# Substitutions in a minibinder against a bacterial DUF3310 protein

The surface this binder covers belongs to a bacterial DUF3310 domain-containing protein. It is mostly helical, with exposed aromatic and methionine side chains, a short loop, and charged residues around the edges. The binder, 64 residues long, lays two helices across it.

Target sequence: MVNNPPHYKDASGIECIEVTKHMQFCGGNCFKYLYRAGQKGDAVEDLKKAAWYAERAWIMSEVLNKEAMDGVRLVAKHRTGNIAQAMNFLAEDFWGMVEMRIKSEITRLENE

Starting binder sequence: MSEKEKLLEEMEELAEEIIELSEIIEELEESGNDDSEELKELEKRKRELKKKVFELEKKVYGRR

The predicted pose of the binder on its target:
Amino acid sequence: MVNNPPHYKDASGIECIEVTKHMQFCGGNCFKYLYRAGQKGDAVEDLKKAAWYAERAWIMSEVLNKEAMDGVRLVAKHRTGNIAQAMNFLAEDFWGMVEMRIKSEITRLENE
Amino acid sequence: MSEKEKLLEEMEELAEEIIELSEIIEELEESGNDDSEELKELEKRKRELKKKVFELEKKVYGRR
């Protein structure tokens, strides 16, 4: 049986791997779980993982190159709320604010 | 509002201004105005604001 395609695209038309291939490890994983959240599976679980990786990216002083920044900004334009804000902060290397925005989204979802 | 929440709000407001500057800079570069005095001033402003956000992040999250 064929499962869901492994290269799912969101509304931006950009696959997650097209962005994360330009990123360092922790920041790339943070973006991956932000990209997934709310689209497949348990959003809170994905966001908890994203928050953990945002903290690690901050500790490691990770930075995005231009290719990664451009990709993140493009995906973010097709998102709303805390997820879009987290992605816009991520594009500017504000890992502490990324983590904070993600935790706000977790709280919002847990209060639904 | 707690002291931490006030710092986070200030950081967010500055970061949003930085994001808007990034959009304007992108538009200028795409239109071929990439050596204009306006582009240089916007990049300088963005650098100044990013320094402020990083300083505030250190206060909230500690030094890495």

Every structure here is a computer model, and each verdict on binding is predicted from such models rather than measured.

At the start, the binder's first helix lies along target N88, F89, F94, M97 and M100. Its second helix runs past target E92, F94 and G96, and its tail reaches target W58. Each candidate is made from, and compared with, the parent sequence, meaning the best design so far.

## A15→S and V53→K

Hypothetically, would A15→S with V53→K make this binder worse at binding the target or better? Far worse, the model predicts.

In the parent, A15 on the first helix nestles against target F89, F94 and M97, while V53 on the second also touches F94. The candidate has no reliable docked position. Putting a hydroxyl and a charge against this oily patch is probably costly, though their shares cannot be separated. Neither is kept.

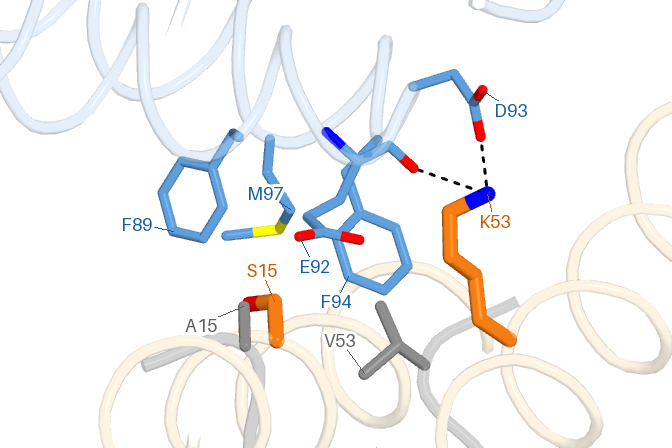
A15→S and V53→K near target F89, F94 and M97, with old side chains gray, new ones orange and target residues blue. The close-ups each come from a single predicted structure, whose polar contacts are dashed; the text follows the consensus of the predictions, so the two can differ.

## E12→R and K46→T

Is predicted binding gained or reduced with E12→R and K46→T? It is greatly reduced.

Binder E12 rests on target M97 and forms a salt bridge with target R101, while binder K46 pairs with target E92. The substitutions remove a complementary charge from each helix, and the model cannot place the candidate with confidence. Either change, or their combination, could be responsible. The parent stays.

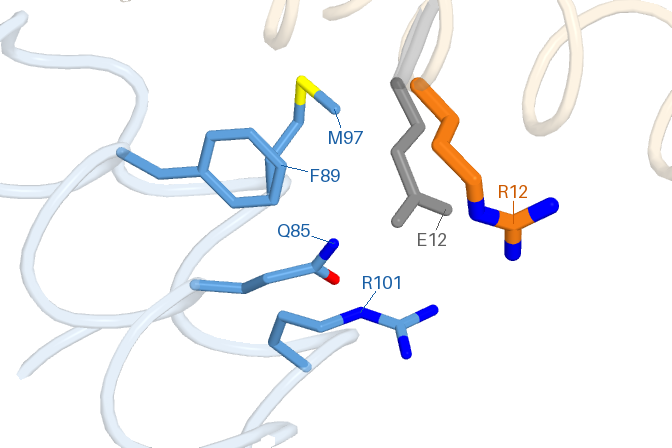
E12→R near target M97 and R101, with the candidate laid onto the earlier design's pose.

## R63→Q and R64→Y

Do R63→Q and R64→Y sacrifice binding strength? Yes, predicted strength falls.

Both sit in the binder's tail. Position 63 only grazes target W58, before and after. R64 lies against target W58, I59 and S61, hydrogen bonding to S61 and the W58 backbone, whereas tyrosine retains only the W58 packing. Those losses are the likelier cause, despite a new backbone hydrogen bond between binder S22 and target R73. The pair is dropped.

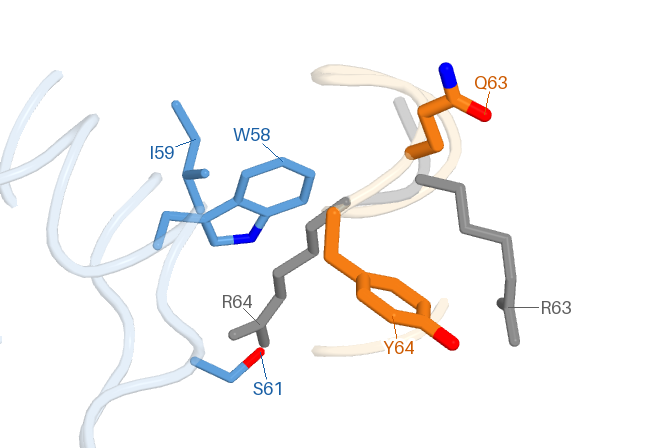
R63→Q and R64→Y beside target W58, I59 and S61.

## L7→Y

What happens to binding if we go with L7→Y? Very little; the prediction is roughly unchanged.

Neither leucine nor tyrosine at this first-helix position makes lasting contact with the target, so the ring has nothing to grip. Binder K50 gains packing against target E92, without evident benefit. L7 stays.

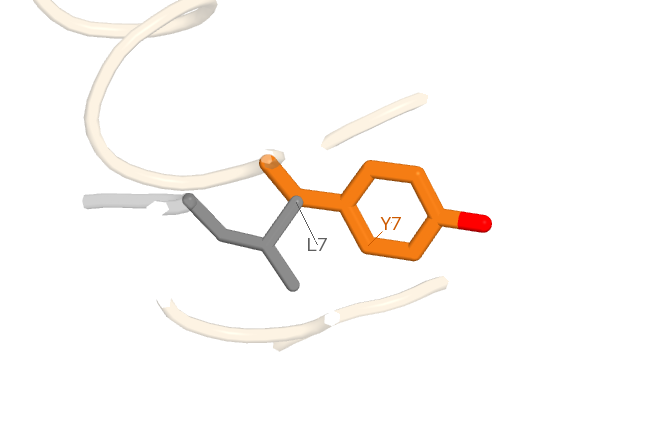
L7→Y, with no target residue close enough to be drawn.

## I19→V and S22→A

Is binding preserved in the candidate with I19→V and S22→A? In the model it is preserved and improved.

Valine keeps isoleucine's contacts with target N88 and F89. One turn along the first helix, alanine gives up serine's hydrogen bond to target E92 and only brushes E92 and R73. Binder E12 now touches target M100 as L8 leaves it, and binder K50 settles against target E92.

A less crowded fit, or alanine's preference for helices, may help, but neither substitution is tested alone. Both enter the parent sequence.

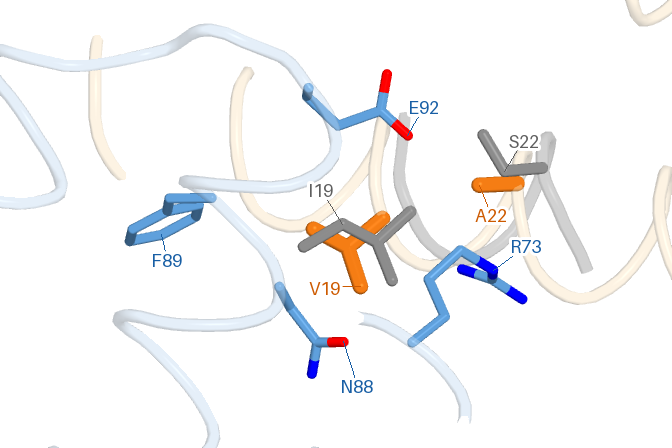
I19→V and S22→A near target R73, N88, F89 and E92.

## Y61→F

Is the Y61→F candidate worse at binding than the parent sequence? No, it is predicted to be better.

At the end of the second helix, tyrosine lies against target W58 and G96 and hydrogen bonds to the G96 backbone. Phenylalanine loses that bond, keeps the packing and also reaches target M100. Binder L8 returns to M100 in place of E12, and binder E57 loses its contact with target W58.

This largely nonpolar site seems to suit a plain ring better than one carrying a hydroxyl. F61 is carried forward.

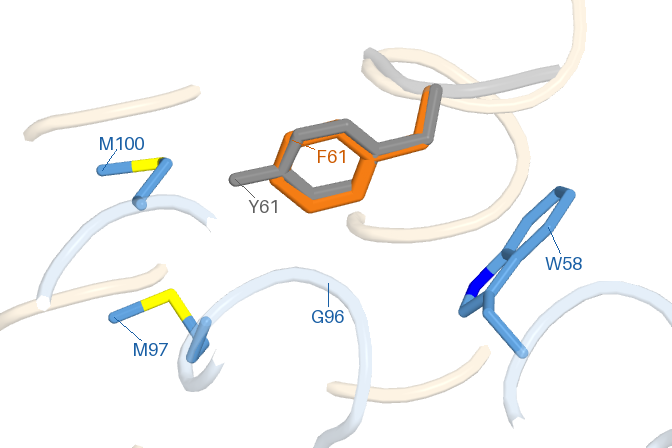
Y61→F among target W58, G96, M97 and M100.

## E26→H and F61→L

Would E26→H with F61→L make the binder worse or better? Worse, by prediction.

E26, on the first helix, forms salt bridges with target R73 and K77. Histidine, mostly uncharged, merely leans on R73. Leucine reaches the same target residues as F61 (W58, G96 and M100) but lacks its broad, flat face.

Either change could account for the decline. New contacts from binder E57 to target W58 and from binder R63 to target E55 do not compensate, and the parent stands.

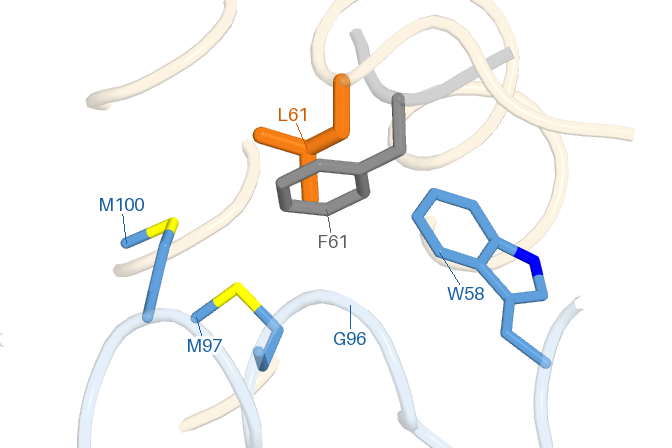
F61→L beside target W58, G96 and M100.

## E16→F and E23→D

Is binding gained or reduced with E16→F and E23→D? Neither; the computed result is about the same.

On the first helix, E16 scarcely reaches target F89, whereas phenylalanine lies against F89 and Q85. Aspartate at 23 turns a glancing contact with target R73 into a salt bridge, and binder R63 gains contact with target W58. These additions look favorable, so the contacts do not explain the level result. The pair is not adopted.

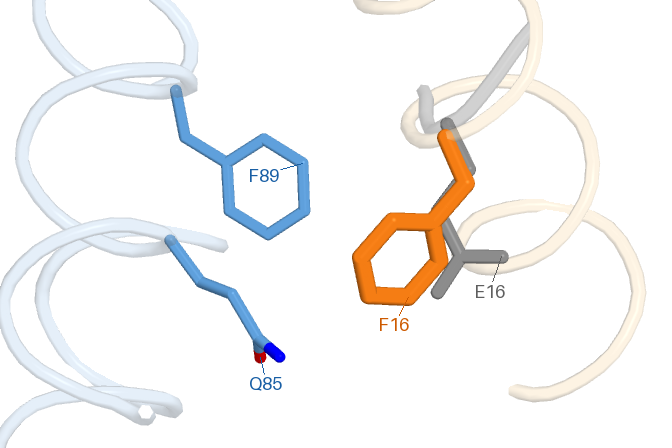
E16→F next to target Q85 and F89.

## R63→D

Does R63→D sacrifice binding strength? No, predicted strength is preserved.

In this parent, the tail arginine has no persistent partner on the target, and aspartate finds none either. That is probably why even a charge reversal passes unnoticed. R63 stays.

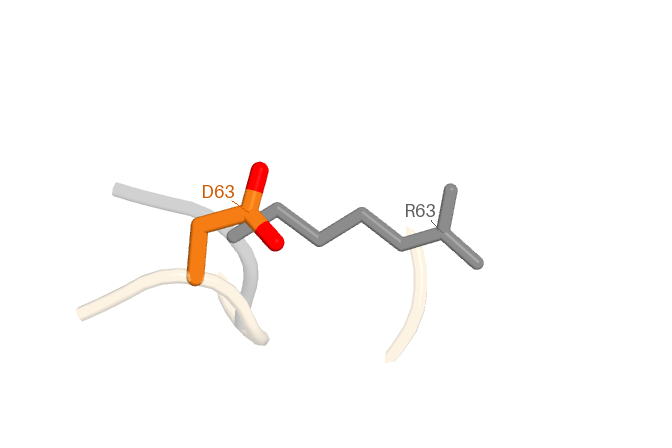
R63→D, with no target residue near enough to be drawn.

## E16→F and K46→H

What happens if we go with E16→F and K46→H? Modeled binding gets weaker.

F16 again adds packing on target Q85 and F89. On the second helix, histidine replaces lysine's salt bridge to target E92 with a hydrogen bond. Binder E26 also loses its salt bridge to target R73, while binder E57 gains contact with target W58. Weaker charge pairing at this end of the interface is a plausible cause. Neither substitution is kept.

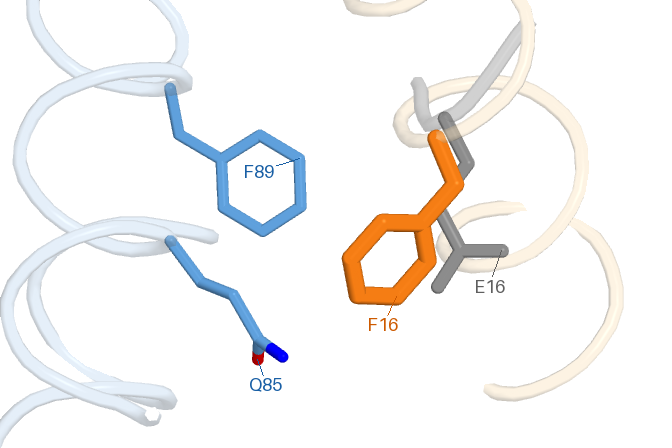
E16→F beside target Q85 and F89.

## E23→A and K46→H

Is binding preserved with E23→A and K46→H? No, it is predicted to drop.

Alanine gives up E23's faint contact with target R73, and H46 again offers target E92 only a hydrogen bond. The bridge from binder E26 to target R73 disappears once more, while binder R64 gains contact with target W58. The shared pattern suggests that this parent tolerates K46→H poorly, although the substitution has a companion both times. The parent is retained.

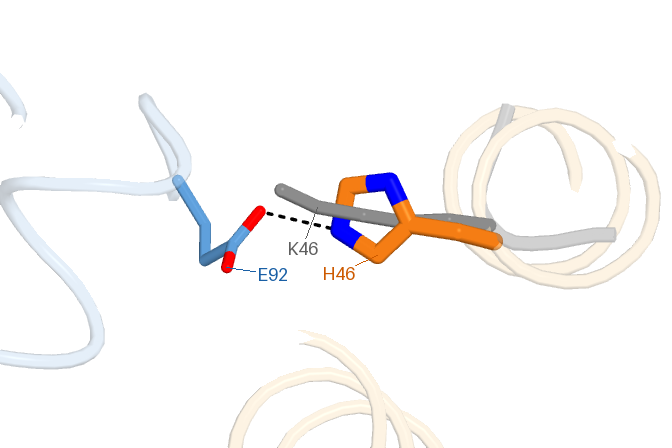
K46→H beside target E92.

## I18→V and E23→D

Is the candidate with I18→V and E23→D a worse binder than the parent sequence? No, the prediction is better.

Valine keeps I18's contacts with target E92 and F94 using a smaller side chain. D23 forms a salt bridge with target R73, which E23 hardly reaches. Further contacts appear from binder M11 to target M100, binder E57 to target W58, and binder R63 to target E55.

Trimming position 18 may let the helices seat more closely. E23→D brings no net gain alongside E16→F, so its bridge cannot simply be given the credit. Both substitutions join the parent sequence.

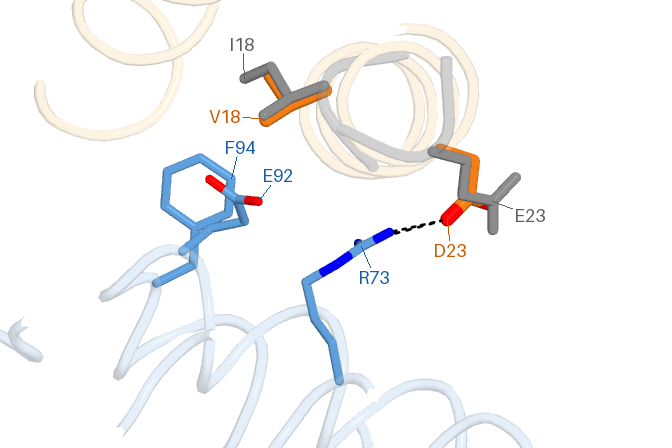
I18→V and E23→D near target R73, E92 and F94.

## V53→L

Hypothetically, would V53→L make binding worse or better? The model says worse.

Leucine still touches target F94 from the second helix, but contacts vanish elsewhere: binder M11 with target M100, binder R63 with target E55, and a salt bridge that binder E16 makes to target R101 in this parent. The longer side chain may prop the binder slightly away from the surface. V53 stays.

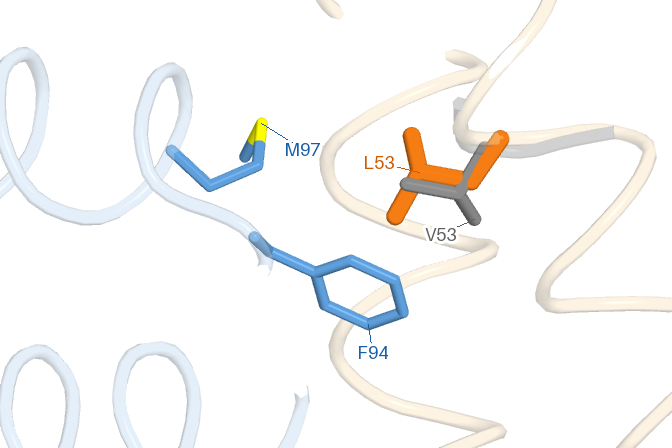
V53→L near target F94 and M97.

## V53→L and F61→W

Is binding gained or reduced when V53→L comes with F61→W? It is predicted to be reduced.

L53 still meets target F94, and the same distant contacts are lost as with V53→L alone. Tryptophan keeps target G96 and M100 but trades W58 for M97. Since V53→L is already unfavorable, this shows only that the larger ring does not rescue it. Both are dropped.

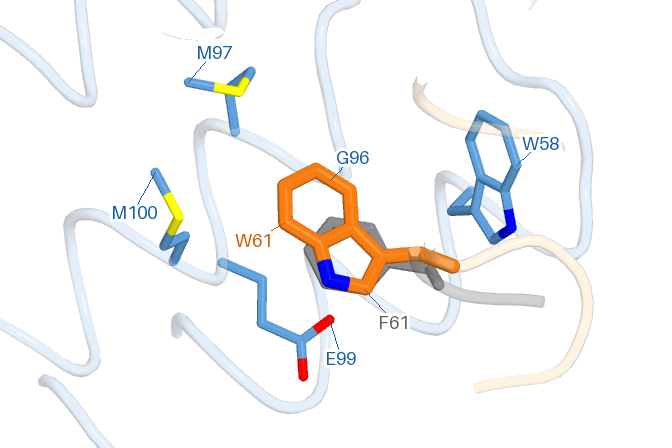
F61→W among target W58, G96, M97 and M100.

## S2→T and E16→F

Do S2→T and E16→F sacrifice binding strength? No, it holds steady in the model.

Position 2, in the binder's opening loop, stays clear of the target with either residue. F16 exchanges the salt bridge to target R101 for packing on target Q85 and F89, apparently an even trade. The parent is unchanged.

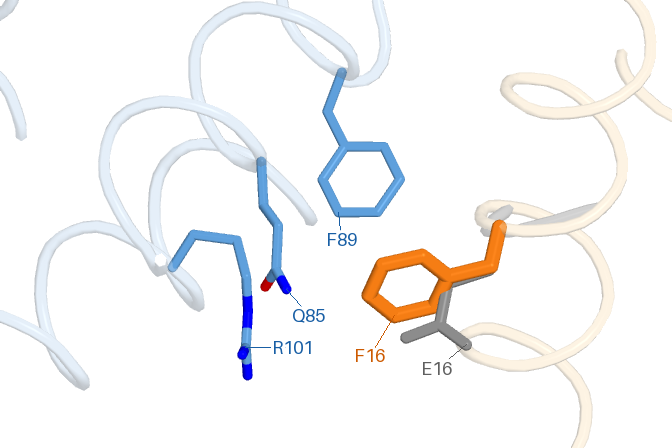
E16→F near target Q85, F89 and R101.

## E12→R and R63→A

What happens to binding with E12→R and R63→A? The prediction hardly moves.

R12 keeps contact with target M97 but loses M100 and the R101 salt bridge, and binder E16 loses its bridge to R101 too. A63 gives up the arginine's packing on target E55 and W58 and its bridges to E55 and E99. Binder R64 moves onto E55 and E99, perhaps compensating, while binder E57 switches from packing to hydrogen bonding with target W58.

Charge pairing with target R101 thus looks dispensable here, which casts suspicion on K46→T, or the combination, in the earlier E12→R candidate. The parent stays.

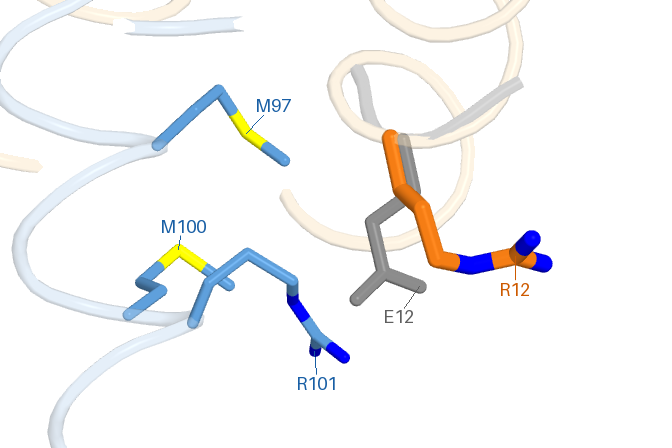
E12→R near target M97, M100 and R101.

## K46→H

Is binding preserved with K46→H alone? Yes, predicted binding is essentially intact.

The salt bridge to target E92 again becomes a hydrogen bond, but this time binder E26 keeps hold of target R73, and binder K50 gains a bridge to target D93. Binder M11 leaves target M100, binder R64 replaces R63 against target E55, and binder E57 hydrogen bonds to target W58 instead of packing on it.

This parent, with V18 and D23, may be more forgiving than the previous one. With no gain, K46 stays.

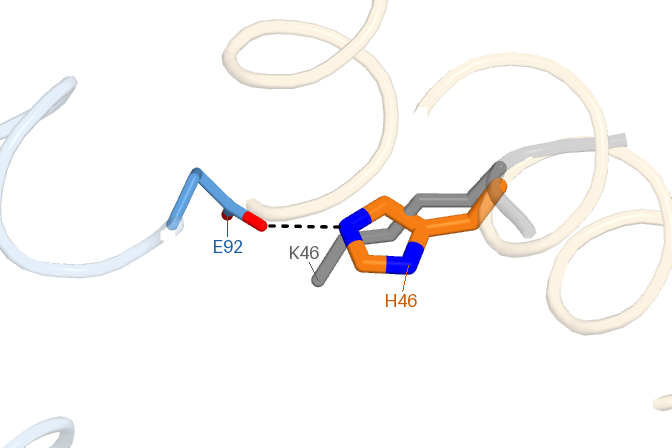
K46→H next to target E92.

## V19→Y

Is the V19→Y candidate worse at binding than the parent sequence? Yes, it is predicted to be worse.

Tyrosine meets the same target residues as valine, N88 and F89, so its bulk wins no new partner. Binder M11 loses target M100, and binder E16 loses its bridge to target R101. The ring may be too large for the space under the first helix. V19 stays.

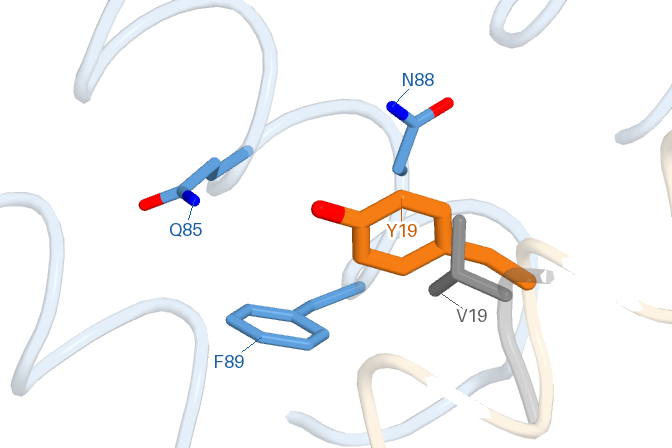
V19→Y beside target Q85, N88 and F89.

## R63→V

Would R63→V make this binder worse or better? Neither, according to the model.

Valine abandons the arginine's contacts with target E55, W58 and E99. Binder R64 takes over at E55 with packing and a salt bridge, and binder E57 again switches to a hydrogen bond with target W58. The neighboring arginines seem able to stand in for one another. R63 stays.

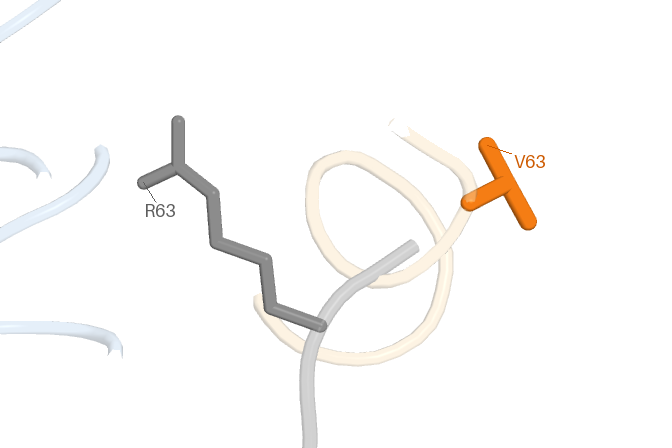
R63→V, with the old binder laid onto the new pose and no target residue close enough to be drawn.

## The resulting design

The best design carries I18→V, I19→V, S22→A, E23→D and Y61→F. It is predicted to bind far better than the starting binder, with a confidently modeled interface.

Final sequence: MSEKEKLLEEMEELAEEVVELADIIEELEESGNDDSEELKELEKRKRELKKKVFELEKKVFGRR

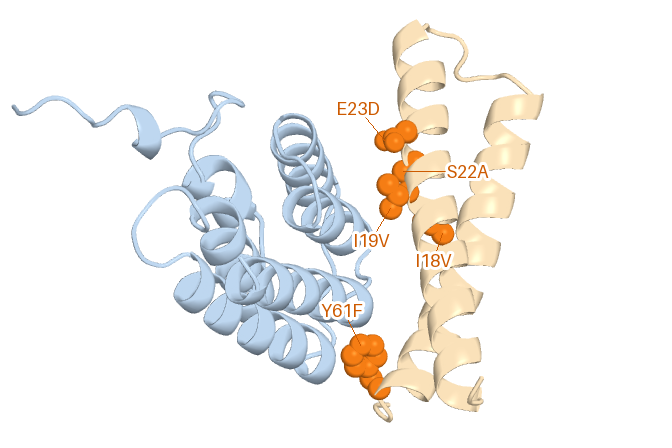
The whole final complex, with the target pale blue, the binder pale orange, and side chains that differ from the start as orange spheres.

## What this target wants from a binder

The predictions favor compact, nonpolar side chains over target F89, F94 and M97, supplied by binder A15, V18, V19 and V53, with A22 nearby. They disfavor extra bulk, such as tyrosine at 19 or leucine at 53, and the combination of serine at 15 with lysine at 53.

Against target W58, G96 and M100, they favor phenylalanine at binder position 61. Binder L8, M11, F54 and E57 complete the central interface, with E57 hydrogen bonding to the backbone of target G96 and M97, though none of these is varied.

At the rim, the best model pairs acidic binder residues D23 and E26 with target R73, E26 also with K77, and basic binder residues K46 and K50 with target E92. Candidates that disrupt charge pairing at both R73 and E92 are predicted to bind less well.

Binder positions 2, 7, 16 and 63 appear tolerant, as does 12 in the best design, whereas replacing both tail arginines is disfavored in the starting binder. Overall, the predictions favor a close fit around target F94 and a plain aromatic ring beside target W58 over simply adding contacts.